A phenylalanine lies exposed on a strand of this target, with an isoleucine and valines nearby and several arginines along the edge of the patch. The target is the probable inactive leucine-rich repeat receptor kinase XIAO, from Pentapetalae, and the sequence may cover just one domain.

Target: MFSGPISRGILALAQLKHLNVSFNQLTAIEVNNYFRSWSPLQVLDAQGNRLHGHLPVKLVNFERLAVINLAYNGLTGRIPMAYGLRLGRPWRILFLDDNFLSGRLPPQFNSSMVRIRGSLANNCLMCPINIPLCRGGQRLALGCISEIDGN

The starting design is a minibinder of 72 residues: MSFADKYNLKLEAEGYSDEEVKELRSLFSSIANIYASTPGFTAKEFAEDFLDVAEFLLGDDEDRSVRVVELN

Computed backbone of the complex, before any changes:
Amino acid sequence: MFSGPISRGILALAQLKHLNVSFNQLTAIEVNNYFRSWSPLQVLDAQGNRLHGHLPVKLVNFERLAVINLAYNGLTGRIPMAYGLRLGRPWRILFLDDNFLSGRLPPQFNSSMVRIRGSLANNCLMCPINIPLCRGGQRLALGCISEIDGN
Amino acid sequence: MSFADKYNLKLEAEGYSDEEVKELRSLFSSIANIYASTPGFTAKEFAEDFLDVAEFLLGDDEDRSVRVVELN
Repeated sequence: MFSGPISRGILALAQLKHLNVSFNQLTAIEVNNYFRSWSPLQVLDAQGNRLHGHLPVKLVNFERLAVINLAYNGLTGRIPMAYGLRLGRPWRILFLDDNFLSGRLPPQFNSSMVRIRGSLANNCLMCPINIPLCRGGQRLALGCISEIDGN
Repeated sequence: MSFADKYNLKLEAEGYSDEEVKELRSLFSSIANIYASTPGFTAKEFAEDFLDVAEFLLGDDEDRSVRVVELN
């Protein structure tokens, strides 16, 4: 059982291709501000933790990262606009469902030219059902207020 | 239970090095585990998504093949 933040040193390991820390008690993802472009990281699975705060914008710096699963956490705030630039380039699978993300989506999420699988369901997003990742809907407004109670 | 176990799916790879096969098996397991916790995905969607990621990461080469086989 692991707790605390995922340190930026772990994410920068030169031989780490797949990081699966799902269903633990981790509280944050720390990404190096000066990340080197040759990181081999391909899969990040941190589903079902206690991640809170905002999505780490620096995930976009992992040039081989293709599969991201941050579902079932307590993440808040908007989806960074920079995430839109990585859809299909190289992101292939993106699960952000079952968090408390809010606001509007980067425009690339609504593009038929971008192939991306995954889910944005069960957040507090402005997420029209015609956008493929929005399938499954969003939380009722009352469910978005209950995140403030804070566990 | 992984998504692959639920639908009796098997990875078949030809022409890859032993290290690349290990990579493919690891990727297959990782994606199957992720898809197991989210309802609504079909075996076909899993296979397509896995193969898309595998092609991106390992490249596409006519002398090699990888596929997902349903053993039903």

The binder meets Phe95, that exposed phenylalanine, and the surrounding surface with its second and third helices and the loop between them. All structures here are computed, and every verdict on binding is a prediction drawn from a modeled interface, with nothing measured. Each round makes one edit to the baseline, the best design so far.

We begin in helix 3, where binder Asp52 forms salt bridges with target Arg92 and Arg115 and also rests against Arg115. Is D52S tolerated without loss of predicted affinity?

Prediction: Yes, and affinity even improves. Ser52 hydrogen bonds to both arginines, while binder Ser30, Glu45 and Asp49 gain packing against target Val43, Arg117 and Ile93, respectively. The smaller side chain may let the helices settle more closely while keeping its polar partners. D52S enters the baseline.

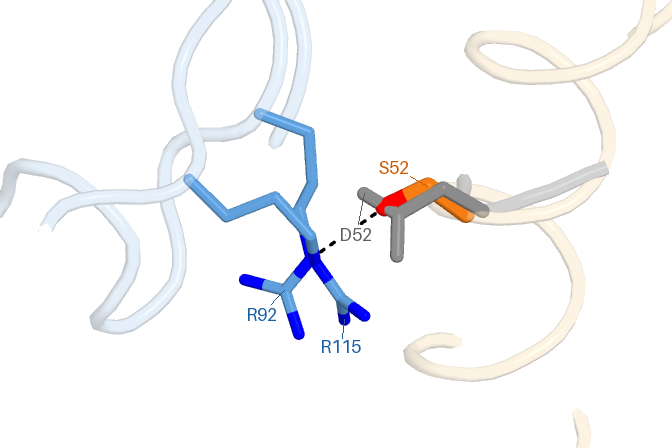
D52S beside target Arg92 and Arg115, with the old side chain in gray, the new one in orange and target residues in blue. Each close-up shows one of several predicted models, with close polar atoms joined by dashes; the description keeps to bonds found in a majority of the models.

In helix 2, binder Leu27 lies against target His18. Can you tell whether L27A improves or worsens modeled binding?

Prediction: It worsens it. Ala27 hardly reaches the histidine. A methyl group probably cannot cover the ring as leucine does, so Leu27 stays.

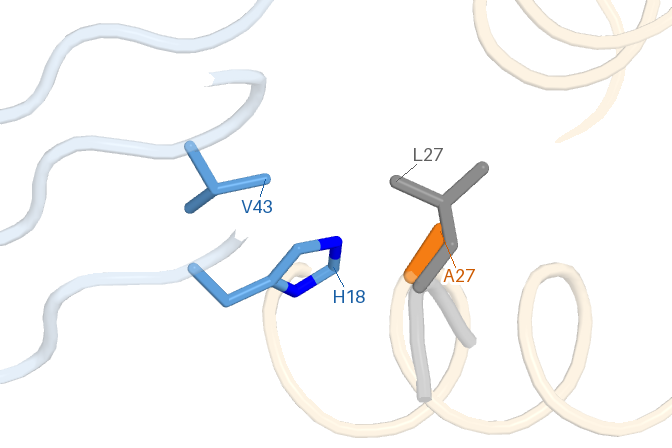
L27A with target His18 and Val43.

One turn earlier, binder Glu23 makes a salt bridge with target Lys17 and a hydrogen bond to target Gln42. Suppose someone claims that E23D would impair predicted recognition of the target. True?

Prediction: True, recognition would be impaired. Asp23 keeps the salt bridge but loses Gln42. The charge is the same, so the likely issue is reach: one methylene shorter, the side chain serves only one partner. We keep glutamate.

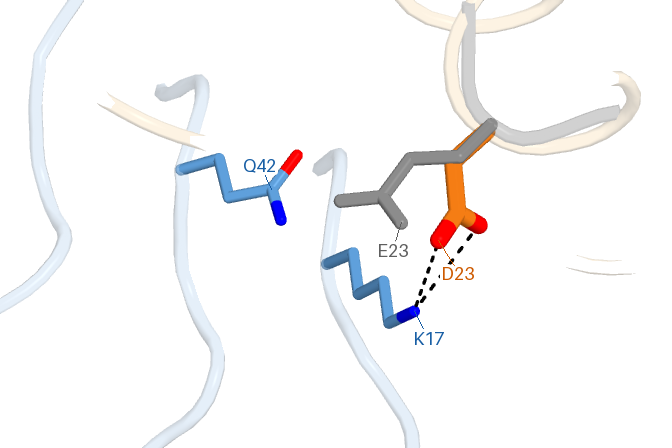
E23D with target Lys17 and Gln42.

Near the end of helix 2, binder Tyr35 packs against target Ile93 and Phe95. Does the model tolerate Y35R without loss of affinity?

Prediction: No, a great deal of affinity is lost. Arg35 still touches Phe95 and gains a salt bridge with target Asp97, but it leaves Ile93, and binder Thr38 and Phe41 both come off Phe95. The tyrosine ring seems to hold together a hydrophobic cluster worth more than the new charge pair. Tyr35 remains.

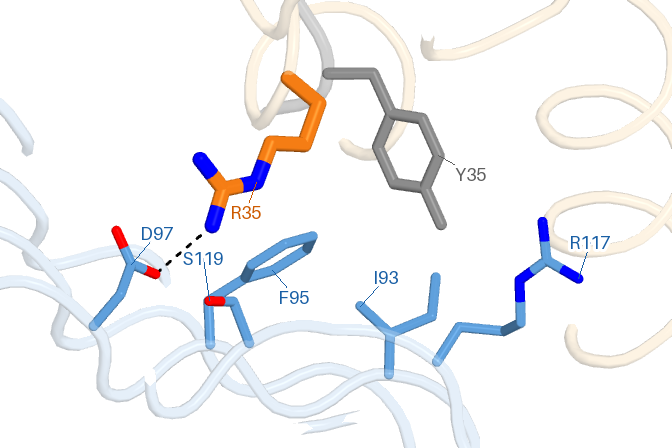
Y35R among target Ile93, Phe95, Asp97, Arg117 and Ser119.

In the loop that follows, binder Thr38 leans on target Phe95. Would you expect T38K to improve or worsen computed binding?

Prediction: It improves it greatly. Lys38 keeps the Phe95 contact, hydrogen bonds to target Gln47 and Asn69, and forms a salt bridge with target Asp97. Elsewhere, binder Ser30 gains packing on target His18, and binder Glu45 loses a salt bridge to target Arg117. Lysine plausibly suits both kinds of surface here, laying its carbon chain along the ring and placing its amino group among polar partners. The baseline now carries D52S and T38K.

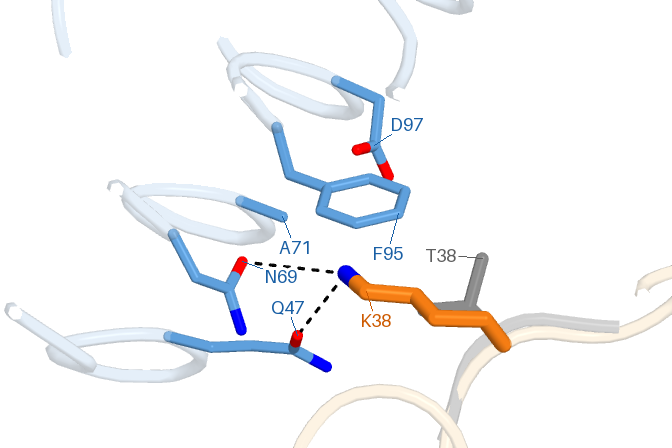
T38K among target Gln47, Asn69, Ala71, Phe95 and Asp97.

Back in helix 3, binder Glu45 rests against target Arg117. Consider the statement that E45K would impair modeled recognition. Is it true?

Prediction: Yes, recognition would suffer. Lys45 puts a positive charge close to the arginine, and repulsion is the natural explanation. The edit is dropped.

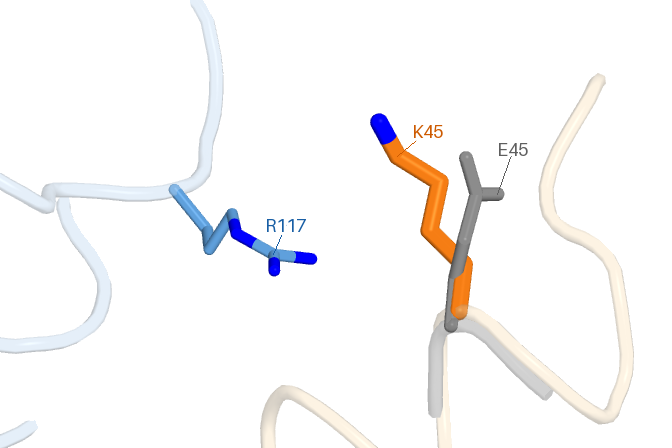
E45K next to target Arg117.

Binder Lys10, in the first strand, has no lasting contact with the target. Can the design accept K10V without losing predicted affinity?

Prediction: Yes, with affinity essentially unchanged. Val10 makes no consistent contact either, which probably explains the indifference. Binder Glu45 regains its salt bridge with target Arg117, a pairing that brings no evident benefit here. With no gain, the baseline stands.

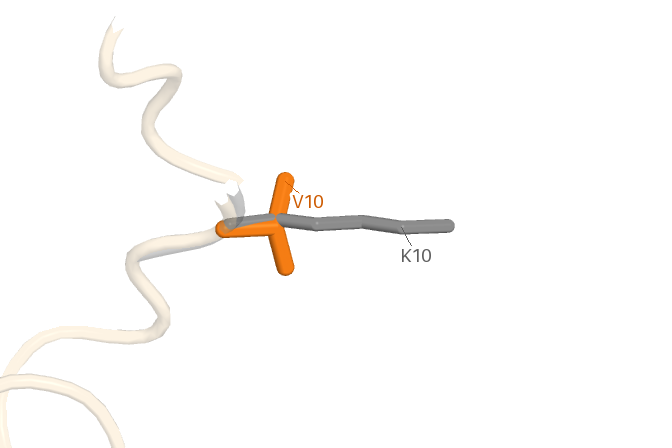
K10V, with no target residue near enough to be drawn.

Return to binder Glu45, lying against target Arg117. Does E45D make modeled binding better or worse?

Prediction: Neither; it looks neutral. The binder's new aspartate packs on Arg117 and forms a salt bridge with it. Either acid appears to suit this neighbor, and the added bridge offers no clear advantage. Glu45 is retained.

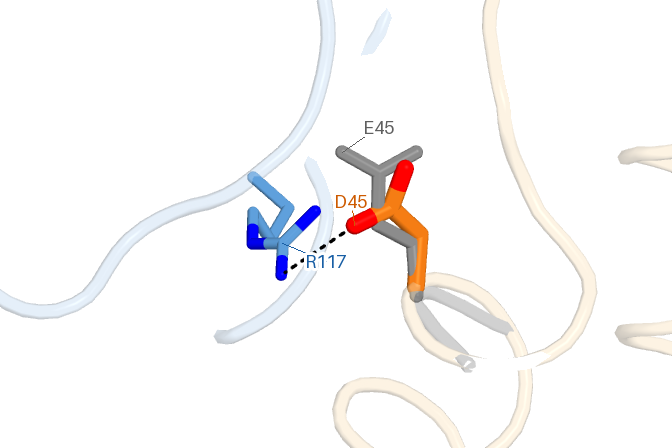
E45D next to target Arg117.

Binder Ser26, in helix 2, hydrogen bonds to target His18. The claim is that S26A would impair predicted recognition. True?

Prediction: Not true; recognition stays steady. Ala26 hydrogen bonds to His18 through the backbone, so the hydroxyl seems dispensable. The salt bridge from binder Glu45 to target Arg117 also reappears. The baseline does not change.

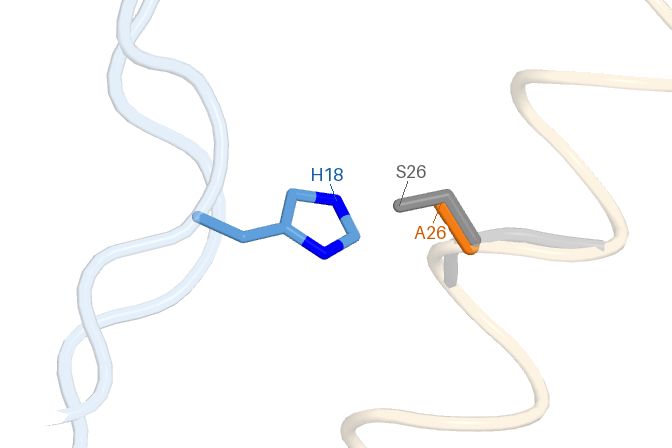
S26A beside target His18.

A turn along, binder Ser30 hydrogen bonds to target His18 and packs against both it and target Val43. Is S30T tolerated without loss of computed affinity?

Prediction: Yes, affinity is about the same. Thr30 makes the same contacts. It preserves the hydroxyl, and its extra methyl apparently fits without adding anything useful. Serine stays.

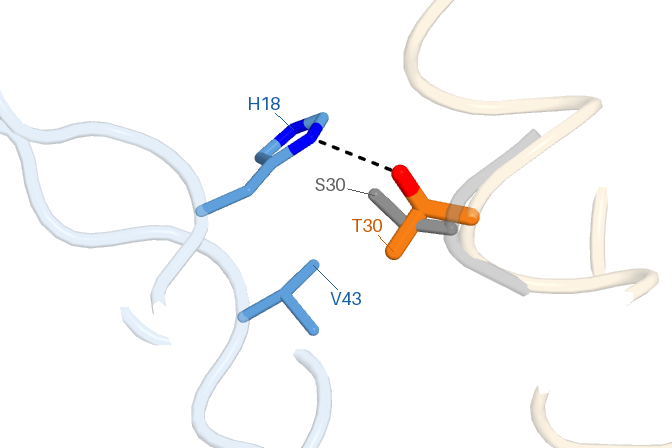
S30T with target His18 and Val43.

Now recall binder Lys38 in the loop, which touches target Phe95 and has polar bonds to target Gln47, Asn69 and Asp97. Can you tell whether K38F improves or worsens predicted binding?

Prediction: Neither; it comes out about level. Phe38 gives up all those polar bonds and packs against target Ala71 and Phe95, while binder Glu45 again pairs with target Arg117. Broader hydrophobic contact may make up for the loss, so a positive charge is not the only option here. Lys38 remains in the baseline.

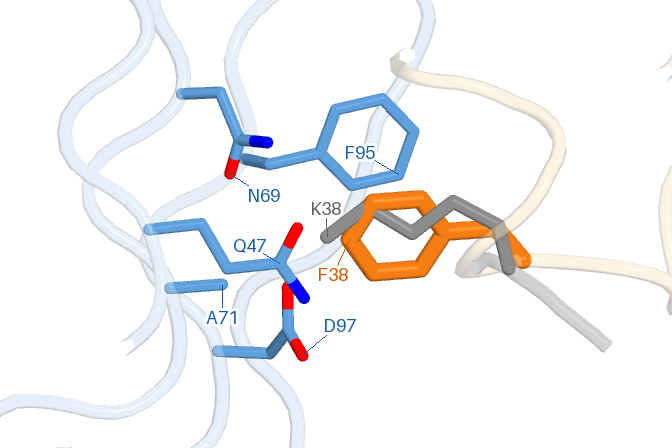
K38F among target Gln47, Asn69, Ala71, Phe95 and Asp97.

Take binder Glu45 again, with its side chain against target Arg117. Someone proposes that E45R would impair recognition in the model. Do you agree?

Prediction: The statement holds; recognition is impaired. Arg45 packs on Arg117 but brings like charges together. New contacts elsewhere, binder Ser37 against target Phe23 and a salt bridge from binder Glu55 to target Arg115, do not rescue it. Both basic residues fare worse than the acids here, which points to repulsion. We keep Glu45.

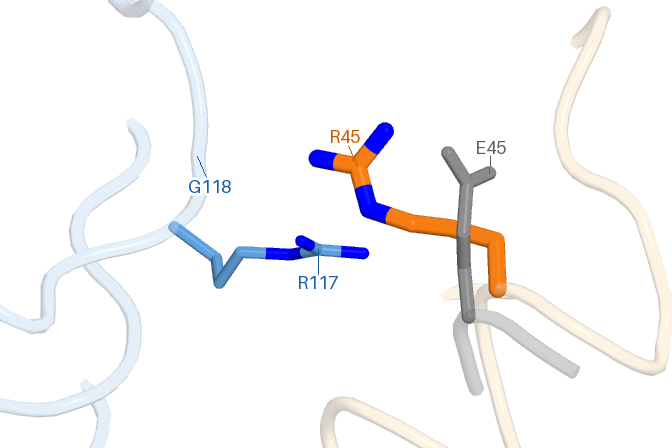
E45R with target Arg117 and Gly118.

Binder Lys38 still lies along target Phe95, bonded to target Gln47, Asn69 and Asp97. Is K38M tolerated with no drop in predicted affinity?

Prediction: No, affinity falls sharply. Met38 holds only Phe95, although binder Ser37 picks up target Phe23. Compare the residues seen at this position: threonine and methionine touch Phe95 alone, whereas lysine adds polar bonds and phenylalanine adds Ala71. The inference is that this position needs to engage something beyond Phe95. Lysine stays.

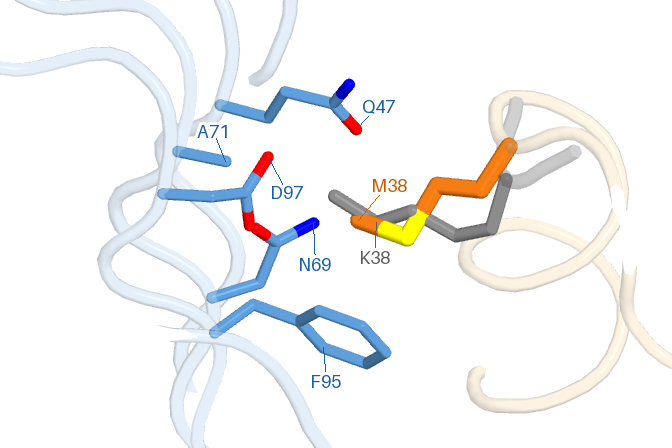
K38M among target Gln47, Asn69, Ala71, Phe95 and Asp97.

In helix 3, binder Asp49 packs on target Ile93 and Arg117 and forms salt bridges with target Arg115 and Arg117. Will D49W strengthen or weaken modeled binding?

Prediction: It weakens it severely. Trp49 touches target Ile93, Arg115, Ile116 and Arg117, but both of the aspartate's bridges disappear. Binder Glu48 also loses its bridge to Arg117, while binder Glu45 gains one. The bulky ring probably crowds the arginines and offers them a poor polar partner. The edit is not kept.

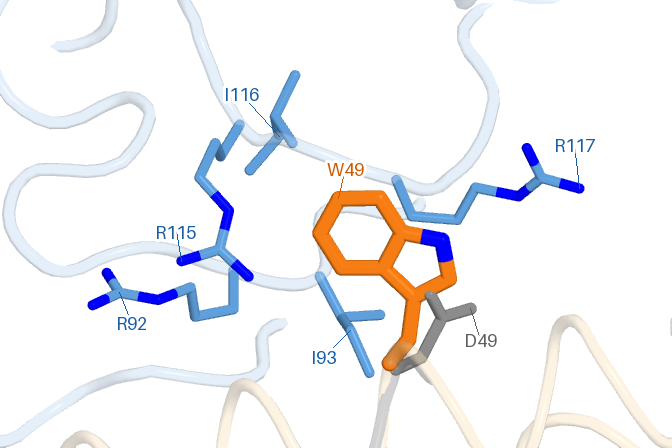
D49W among target Arg92, Ile93, Arg115, Ile116 and Arg117.

Stay with binder Asp49, its packing on target Ile93 and Arg117, and its bridges to target Arg115 and Arg117. True or false: D49N would impair predicted recognition?

Prediction: False; recognition holds steady. Asn49 preserves the packing and hydrogen bonds to Arg117. The design absorbs the loss of both bridges, along with binder Glu48's bridge to Arg117 and binder Ser30's contact with target Val43. Set beside tryptophan, this suggests that compact size and polarity matter more here than charge. Asp49 carries on.

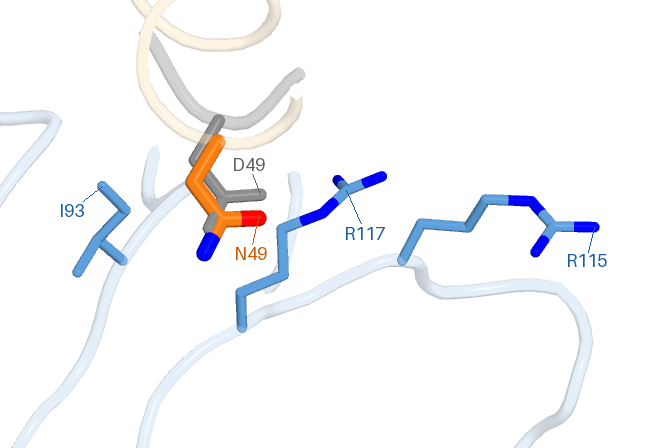
D49N with target Ile93, Arg115 and Arg117.

At the far end of helix 3, binder Leu57 packs against target Gln42 and Arg64, with a backbone hydrogen bond to Arg64. Can L57G be made without sacrificing computed affinity?

Prediction: No, affinity is lost. Gly57 has no stable target contact. In helix 2, Glu23 loses its hydrogen bond to target Gln42 and Ser30 lets go of target His18. Binder Glu23, Glu45 and Val53 gain contacts with target Lys17, Arg117 and Gln42, respectively, but these fall short. Leucine likely anchors this edge, and glycine may also loosen the helix. Leu57 stays.

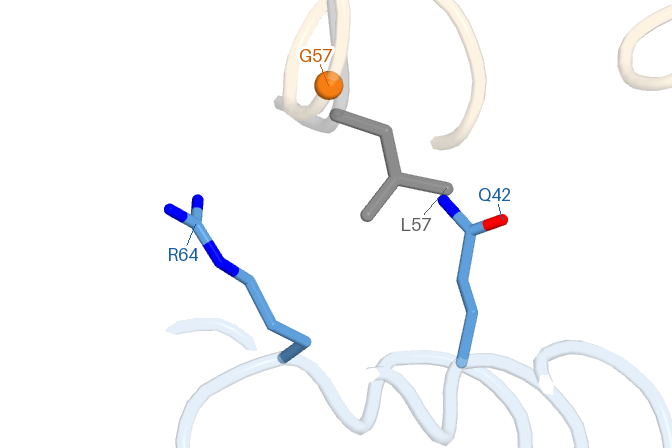
L57G with target Gln42 and Arg64.

Binder Glu48, also in helix 3, has a backbone hydrogen bond to target Arg115 and a salt bridge with target Arg117. Does E48W help or hurt predicted binding?

Prediction: Neither; the effect looks neutral. Trp48 only grazes Arg115, and binder Glu45 forms a bridge to Arg117. The neighboring acid may cover for the lost one, while the ring finds little to pack on. The baseline is unchanged.

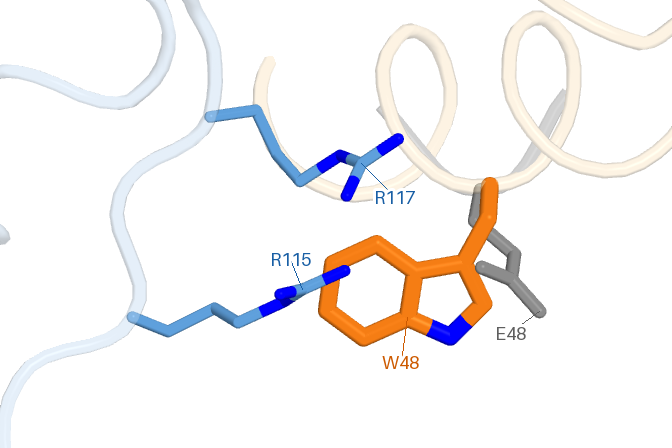
E48W with target Arg115 and Arg117.

Start once more from binder Glu48, bonded to target Arg115 and Arg117. The statement is that E48L would impair modeled recognition. True?

Prediction: Not true; recognition stays much the same. Leu48 scarcely meets Arg115, and binder Glu45 again pairs with Arg117. Two quite different hydrophobic residues give the same result, suggesting a permissive position at the rim. Glu48 is kept.

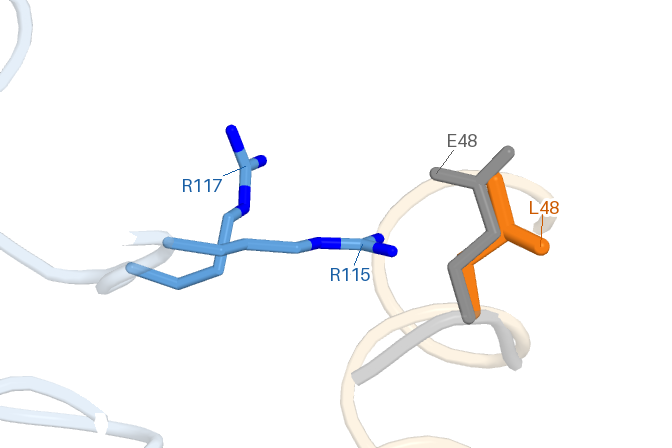
E48L with target Arg115 and Arg117.

The best design overall carries D52S and T38K. It has a confidently modeled interface and is predicted to bind far better than the starting design.

Final design: MSFADKYNLKLEAEGYSDEEVKELRSLFSSIANIYASKPGFTAKEFAEDFLSVAEFLLGDDEDRSVRVVELN

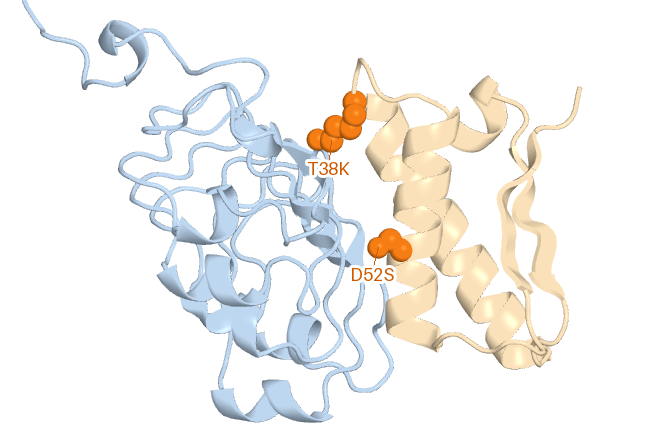
The whole final complex, with the target in pale blue, the binder in pale orange and the side chains that differ from the start as orange spheres.

So what does this target want from a binder? The predictions favor hydrophobic cover for target Ile93 and Phe95, with binder Tyr35 in place. Binder Ile31, Ile34, Phe41, Val53 and Phe56 also pack on the target, though no round tests them. At binder position 38, the predictions favor a side chain that touches Phe95 and reaches further, either lysine to the polar residues or phenylalanine to Ala71. Toward the edges, they favor leucine at binder positions 27 and 57 and the full length of glutamate at 23.

Facing the target's arginines, the predictions favor serine at binder position 52, a compact polar residue at 49 and either acid at 45. Binder positions 10, 26, 30 and 48 accept the replacements tried. They argue against positive charge at 45, a bulky ring at 49, methionine at 38, and trading the tyrosine's packing at 35 for a salt bridge.